# Substitutions at a nanobody interface with a clostridial DUF2383 protein

The starting design is a 113-residue nanobody (VHH) that sits against a helical surface of a DUF2383 domain-containing protein from Clostridia. All structures and effects on binding are computed, not measured.

Target sequence: MSCPSLRQRYDEEKKKGALTFSTVSEIYQDVEGSVAAHKAELEQLMKNNGNPQQIEHLQGHIVEGEGLLAEIERLRFH

Starting nanobody: QVQLQESGGGLVQAGGSLRLSCAASGNFNPNLLMGWYRQAPGKEREFVAAILGEVFTLYADSVKGRFTISRDNAKNTVYLQMNSLKPEDTAVYYCASISNGYWGQGTQVTVSS

A model of the two together, with the target as the first chain:
Amino acid sequence: MSCPSLRQRYDEEKKKGALTFSTVSEIYQDVEGSVAAHKAELEQLMKNNGNPQQIEHLQGHIVEGEGLLAEIERLRFH
Amino acid sequence: QVQLQESGGGLVQAGGSLRLSCAASGNFNPNLLMGWYRQAPGKEREFVAAILGEVFTLYADSVKGRFTISRDNAKNTVYLQMNSLKPEDTAVYYCASISNGYWGQGTQVTVSS
Repeated sequence: MSCPSLRQRYDEEKKKGALTFSTVSEIYQDVEGSVAAHKAELEQLMKNNGNPQQIEHLQGHIVEGEGLLAEIERLRFH
Repeated sequence: QVQLQESGGGLVQAGGSLRLSCAASGNFNPNLLMGWYRQAPGKEREFVAAILGEVFTLYADSVKGRFTISRDNAKNTVYLQMNSLKPEDTAVYYCASISNGYWGQGTQVTVSS
């Protein structure tokens, strides 16, 4: 699942008031995995003089995913 | 839209260090993928290092462990710290806003044996 799709999933659960520690932990792990995969792909593109449009696309996903990780890290649970 | 100006190049003996600077002006976005490429005489331009955001960095295998890319968003500047320089590092070094395709004019680095 891409980083923008994970943002949408998080926002939907937040709107429903369905953010629990368990649900948030699952989303966080999925975001970490997506970001790591995009970073590895970006590294290969850079080393192989890859397509600039693909680079821009991966940059956008990484930025979105990092932003979501930071947002989740600020959450407080009762 | 973004103008890039490199500085800090020069002549240095093998084993020495240099720090390159890349000042960005215009519509600078700190989330842009910024980096350094180099081109030696008779060779194609090759990737050296890139930085996305403040902490995510990438390096070509030939420079990993010797070069460090960093940025100072308050100054809109990207740096390349080059340590343990070798004669094969001799090249013109270009700063780039990689995803936008903007390039500086280049700064010469010459490493003598």

Numbering is sequential along each chain, with no antibody scheme applied. In CDR1, Asn31 meets target Val63, while Leu33 touches target Leu42 and makes a backbone hydrogen bond to Gln59. In CDR2, Leu52 rests against target Gln59 and Ile62, Phe56 against Lys39, and Leu58 against Leu42 and Glu43. In CDR3, Ile98 covers target Met46 and Ile55, while Ser99 touches target Glu56 and hydrogen-bonds to Gln59.

From the framework, Phe47 contacts target Met46, and Asp61 and Lys64 form salt bridges with target Lys47 and Glu43, respectively. Lys64 also lies near the like charge of Lys47.

All substitutions are in the binder. Each set is made on the best design so far and is retained only if it improves on that design.

## Design 1

The prediction for Asn31Leu/Phe56Gln is greatly impaired binding. The complex cannot be modeled reliably, so its new contacts are unknown. Glutamine removes the ring that lay against target Lys39, a plausible cost, although Leu31 also alters the side chain facing target Val63.

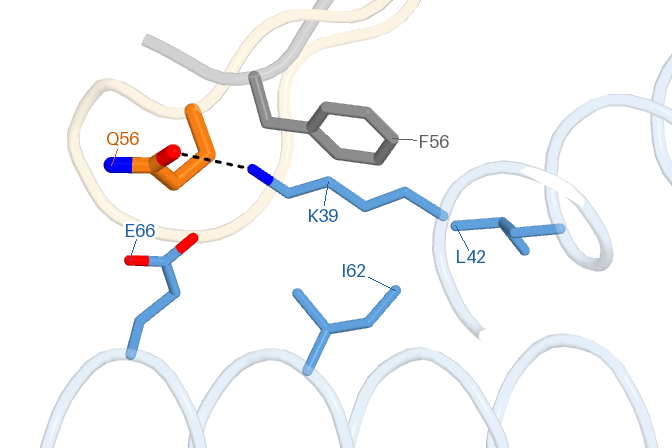
Phe56Gln near target Lys39, Leu42, Ile62 and Glu66, with the old side chain in gray, the new one in orange and target residues in blue. In every panel, a dashed line is a polar contact in that particular model; the text goes by what most predictions agree on, which may be fewer bonds.

## Design 2

Modeling suggests that Leu52Ile/Phe56Pro loosens binding sharply. No dependable pose emerges. Isoleucine branches closer to the backbone than the leucine that met target Gln59 and Ile62, while proline removes the ring beside target Lys39 and constrains CDR2. Either could be responsible.

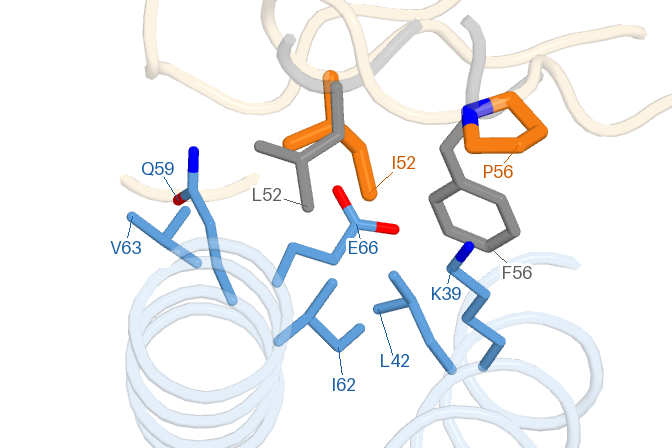
Leu52Ile/Phe56Pro with target Lys39, Gln59, Ile62 and neighboring residues.

## Design 3

With Asn31Tyr/Leu52Ser included, the binder is expected to underperform the starting design. Its placement is uncertain. Serine offers little nonpolar surface to target Ile62, and tyrosine may be too bulky beside target Val63.

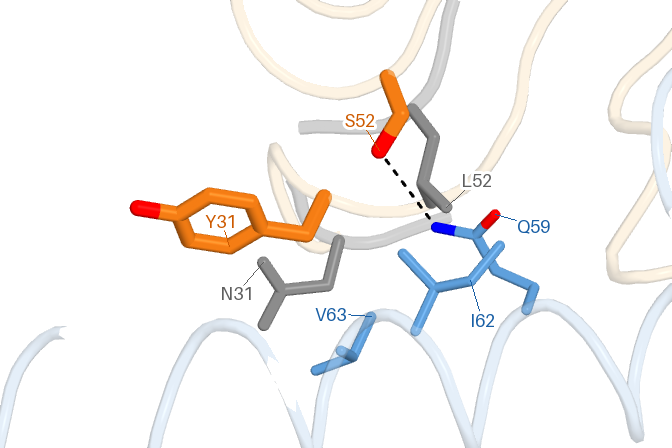
Asn31Tyr/Leu52Ser with target Gln59, Ile62 and Val63.

## Design 4

When Leu33Ser/Ile98Leu is modeled, the complex is strongly destabilized. The binder finds no reliable position. The original side chains covered target Leu42, Met46 and Ile55, so shrinking one and reshaping the other may spoil the fit to this hydrophobic patch.

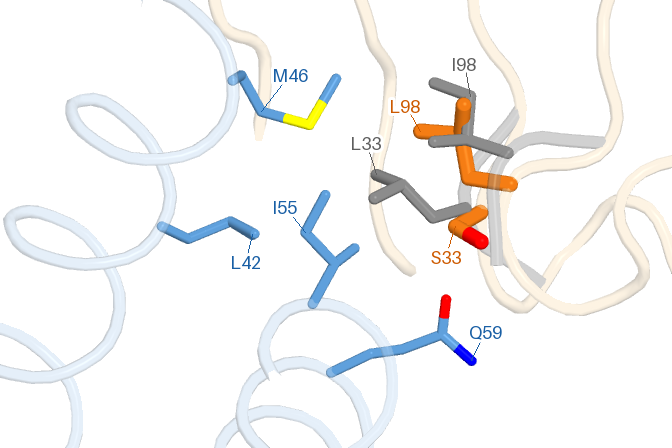
Leu33Ser/Ile98Leu, laid onto the earlier pose, with target Leu42, Met46, Ile55 and Gln59.

## Design 5

With Ala50His/Ser99Thr, predicted association deteriorates markedly. The new contacts are unresolved. Threonine keeps the hydroxyl group of Ser99, the partner of target Gln59. Histidine is the larger change and may crowd target Met46, which Ala50 in CDR2 only grazed.

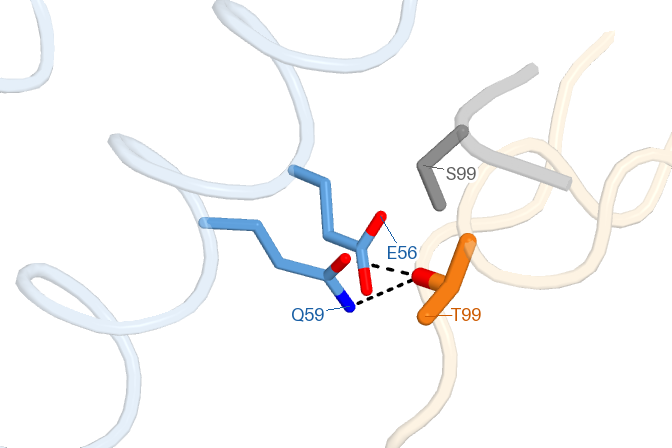
Ser99Thr with target Glu56 and Gln59.

## Design 6

Leu33Tyr/Leu58Gly brings a probable large impairment of binding. No trustworthy complex is obtained. Both leucines touched target Leu42, and replacing one with a bulky ring while deleting the other's side chain could leave crowding beside a gap.

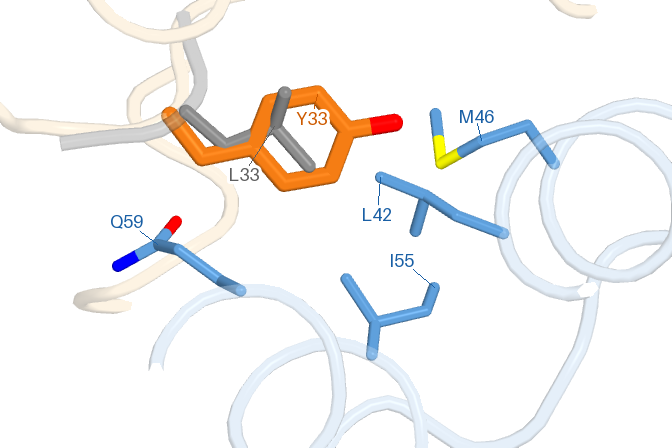
Leu33Tyr, laid onto the earlier pose, with target Leu42, Met46, Ile55 and Gln59.

## Design 7

The prediction for Leu32Tyr/Tyr59Phe is essentially unaltered binding. Tyr32 in CDR1 brushes target Gln59, as leucine did. Phe59 in CDR2 keeps a faint contact with target Lys47 and loses one with Glu43. Both positions appear peripheral, and the starting design remains the best so far.

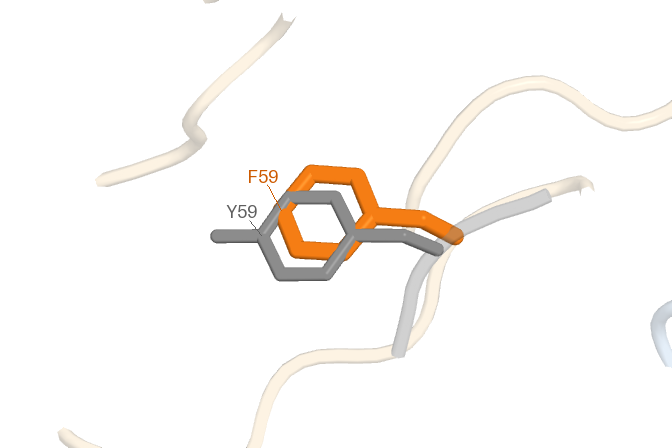
Tyr59Phe, with no target residue close enough to be drawn.

## Design 8

Modeling suggests that Leu33Phe/Phe56Leu/Leu58Tyr loosens binding greatly. The pose is indeterminate. Two rings replace the leucines that met target Leu42, while the ring beside target Lys39 disappears. Hydrophobic character largely survives, which suggests that shape matters here.

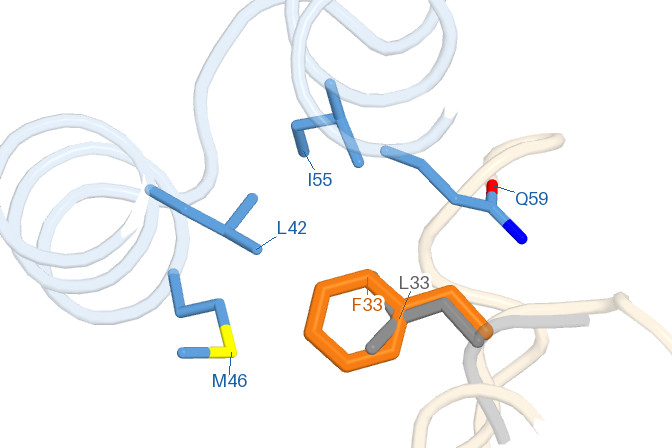
Leu33Phe with target Leu42, Met46, Ile55 and Gln59.

## Design 9

A binder carrying Phe56Met/Leu58Pro/Tyr59Trp is expected to fall short of the starting design. It cannot be placed with confidence. Proline may distort the CDR2 strand facing target Leu42 and Glu43, but the lost ring beside target Lys39 and the larger Trp59 could also contribute.

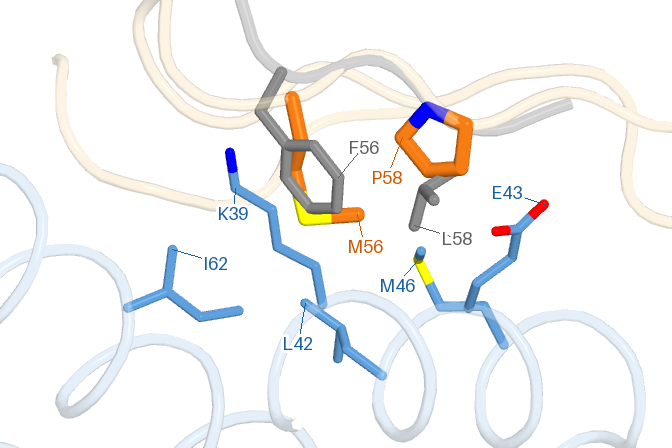
Phe56Met/Leu58Pro with target Lys39, Leu42, Glu43 and neighboring residues.

## Design 10

Leu58Tyr/Ile98Ala destabilizes the modeled complex. Its geometry is uncertain. Alanine probably cannot cover target Met46 and Ile55 as isoleucine did, and a rigid tyrosine may fit poorly against target Leu42 and Glu43.

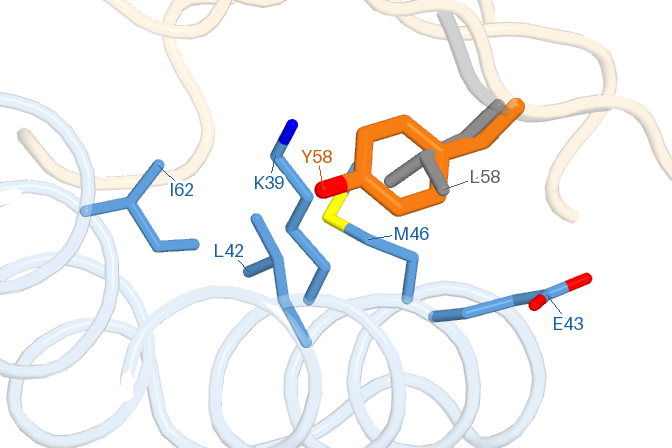
Leu58Tyr with target Leu42, Glu43, Met46 and neighboring residues.

## Design 11

With Leu52Asn/Phe56Tyr, association seems to deteriorate in the model. No reliable arrangement is found. Tyrosine preserves the ring that met target Lys39 but adds a hydroxyl, and asparagine brings an amide toward target Ile62. The added polarity may suit neither site.

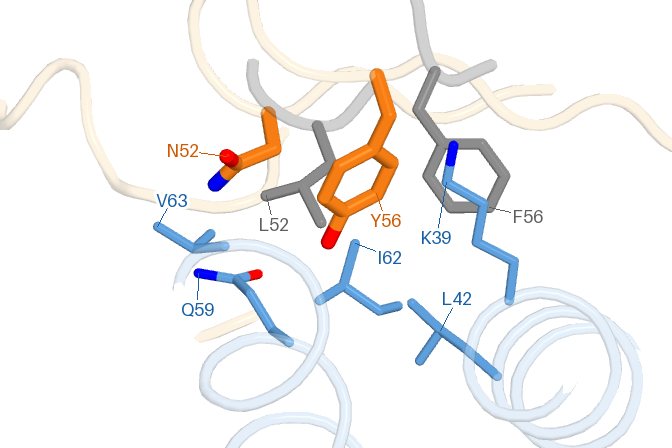
Leu52Asn/Phe56Tyr with target Lys39, Gln59, Ile62 and neighboring residues.

## Design 12

Glu54Met/Leu58Met gives a probable improvement in binding. Met58 keeps the contacts with target Leu42 and Glu43, and its flexible chain may fit them better. Position 54 in CDR2 loses a negative charge but has no persistent target contact before or after.

Elsewhere, Leu33 loses its contact with target Leu42 and its hydrogen bond to Gln59, and Ser99 leaves target Glu56. The contacts therefore do not explain the gain. Both substitutions are carried forward.

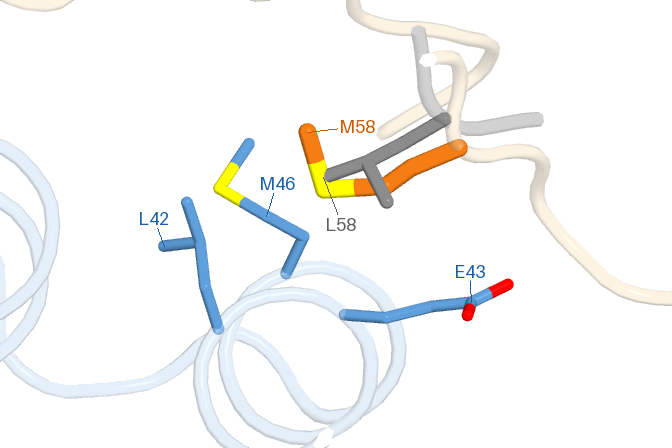
Leu58Met with target Leu42, Glu43 and Met46.

## Design 13

The prediction for Leu32Glu/Leu52Met is binding about equal to that of design 12. Glu32 only skims target Gln59, as leucine did, and Met52 preserves the contacts with target Gln59 and Ile62. A flexible nonpolar chain of similar size appears acceptable there. Neither substitution is retained.

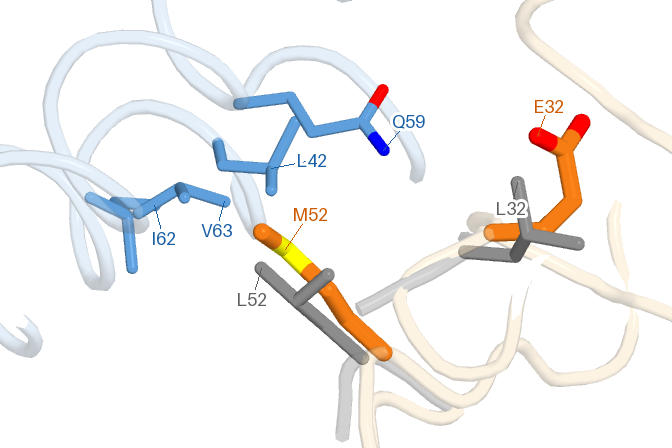
Leu32Glu/Leu52Met with target Leu42, Gln59, Ile62 and Val63.

## Design 14

Modeling suggests that Leu33Glu/Tyr59Trp loosens binding severely relative to design 12. The pose is unresolved. Leu33 lay in light contact with target Met46, Ile55 and Gln59, mostly nonpolar surroundings in which a carboxylate would be costly. An effect of Trp59, near target Glu43 and Lys47, cannot be excluded.

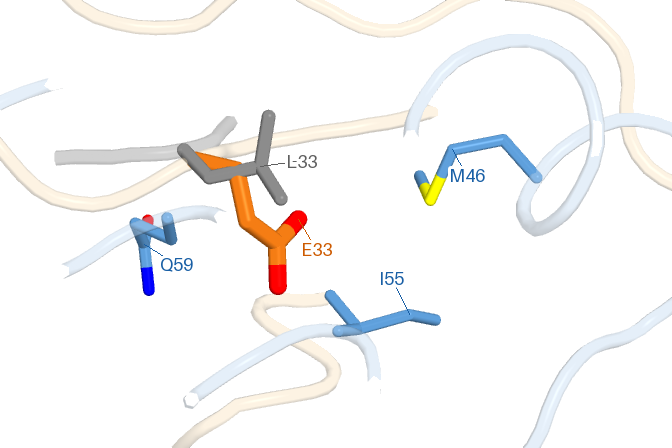
Leu33Glu with target Met46, Ile55 and Gln59.

## Design 15

With Pro30Ser/Ser99Val included, the binder is expected to outbind design 12. Val99 gives up serine's hydrogen bond to target Gln59 and instead rests against target Glu56, while the Leu33 backbone regains its bond to Gln59. Position 30 makes no lasting target contact in either form, although removing proline may relax CDR1. The two effects cannot be separated, and both substitutions are carried forward.

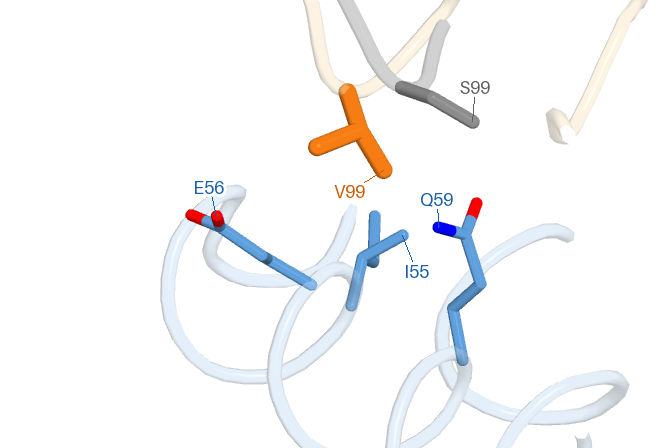
Ser99Val with target Ile55, Glu56 and Gln59.

## Design 16

When Phe28Leu/Ile98Val/Asn100Lys is modeled, the complex is stabilized relative to design 15. Valine keeps isoleucine's contact with target Met46 using one carbon fewer. Positions 28 in CDR1 and 100 in CDR3 have no consistent target contact before or after, and the Leu33 hydrogen bond to target Gln59 disappears again. The contacts leave the improvement unexplained. All three substitutions are carried forward.

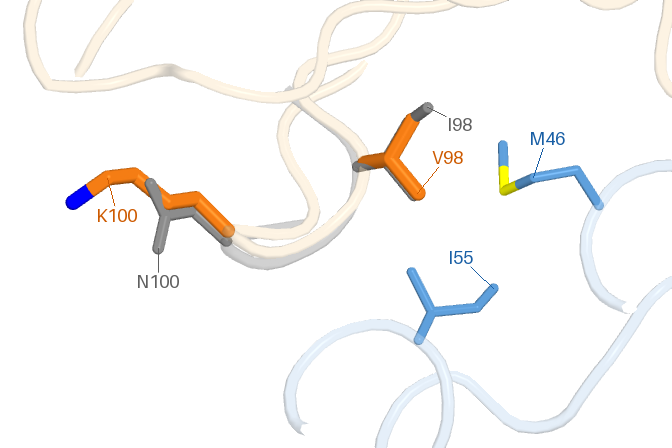
Ile98Val/Asn100Lys with target Met46 and Ile55.

## Design 17

With Leu52Ile/Phe56Val/Met58Leu, predicted association deteriorates sharply from design 16. Ile52 still meets target Gln59 and Ile62, but Val56 contacts target Glu66 instead of Lys39, and Leu58 trades target Glu43 for Lys39 while keeping Leu42. Leu32 gains contact with target Gln59, and binder Asp61 approaches target Glu43. The rearranged CDR2 contacts and the repulsion between these two acids may both contribute.

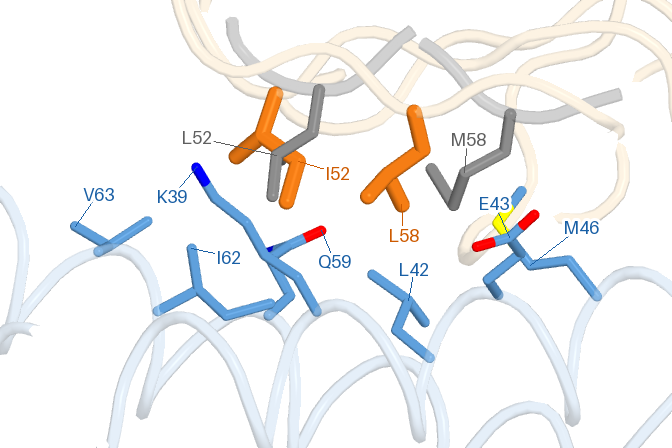
Leu52Ile/Met58Leu with target Lys39, Leu42, Glu43, Gln59, Ile62 and neighboring residues.

## Design 18

Leu52Trp/Phe56Ser brings a probable large impairment relative to design 16. Trp52 extends to target Lys39 and Leu42 while retaining Gln59 and Ile62, and Ser56 leaves Lys39 to hydrogen-bond with target Glu66. The Asn31 backbone bonds to target Gln59, and Leu33 settles against target Met46 and Gln59, but Val98 loses Met46. The new contacts apparently cannot compensate for those that Phe56 and Val98 provided.

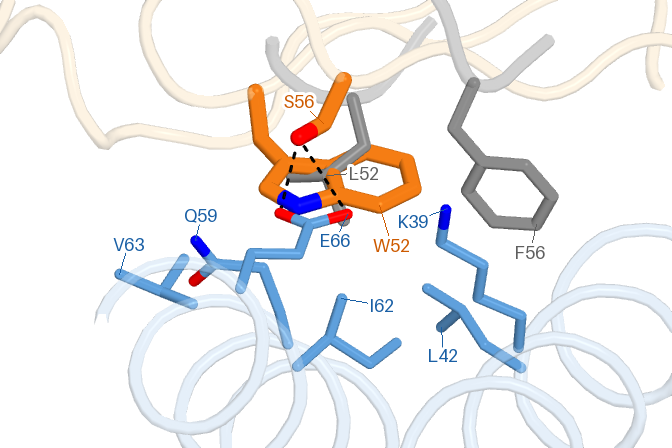
Leu52Trp/Phe56Ser with target Lys39, Leu42, Gln59, Ile62, Val63 and Glu66.

## Design 19

The prediction for Leu32Val/Leu33Pro is greatly impaired binding compared with design 16. Val32 loses leucine's faint contacts with target Gln59 and Val63. Pro33 presses against target Gln59, whereas leucine lightly spanned Met46, Ile55 and Gln59. Asn31 gains contact with target Val63 and a backbone bond to Gln59, and Val99 reaches target Ile55, but Val98 again loses Met46. Proline may reshape CDR1 and shift the binder on this patch.

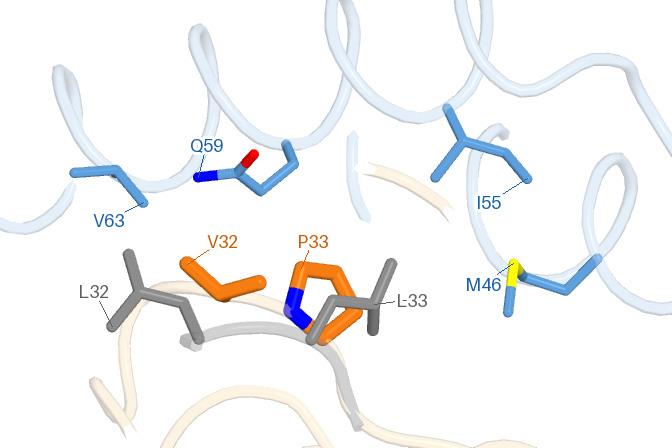
Leu32Val/Leu33Pro with target Met46, Ile55, Gln59 and Val63.

## The final design

Design 16 is the best overall, combining Phe28Leu/Pro30Ser/Glu54Met/Leu58Met/Ile98Val/Ser99Val/Asn100Lys. It is predicted to bind far better than the starting design, although its modeled interface is only moderately certain.

Final nanobody: QVQLQESGGGLVQAGGSLRLSCAASGNLNSNLLMGWYRQAPGKEREFVAAILGMVFTMYADSVKGRFTISRDNAKNTVYLQMNSLKPEDTAVYYCASVVKGYWGQGTQVTVSS

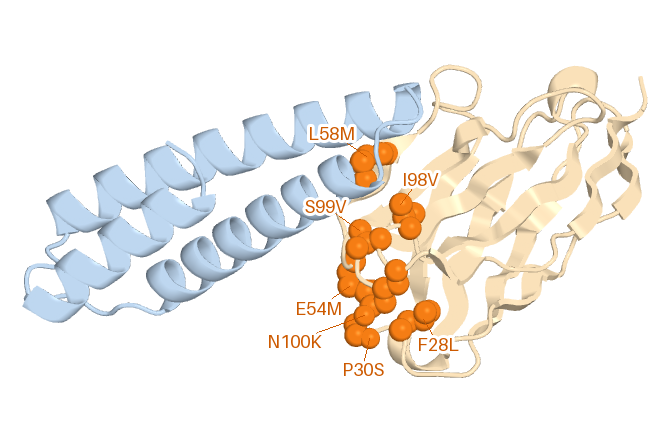
The final complex, with the target in pale blue, the binder in pale orange and side chains that differ from the start as orange spheres.

## What the target wants from a binder

Because substitutions were always made together, these preferences are inferences. The predictions favor nonpolar side chains of well-matched size along the target's helices. In CDR2, that means leucine or methionine at 52 against target Gln59 and Ile62, phenylalanine at 56 against Lys39, and methionine at 58 against Leu42 and Glu43. In CDR3, compact valines at 98 and 99 meet target Met46 and Glu56. The framework supplies Phe47 against target Met46 and Lys47, and Asp61 as a salt-bridge partner for Lys47.

The predictions argue against replacing Phe56 or Leu33, since every design that does so fares worse, even though Leu33 ends up only lightly engaged. They also disfavor small polar, beta-branched or very large residues at 52, and glycine, proline or tyrosine at 58. Extra hydrogen bonds to target Gln59 or Glu66 do not appear to repay the loss of nonpolar contact with Lys39 or Met46.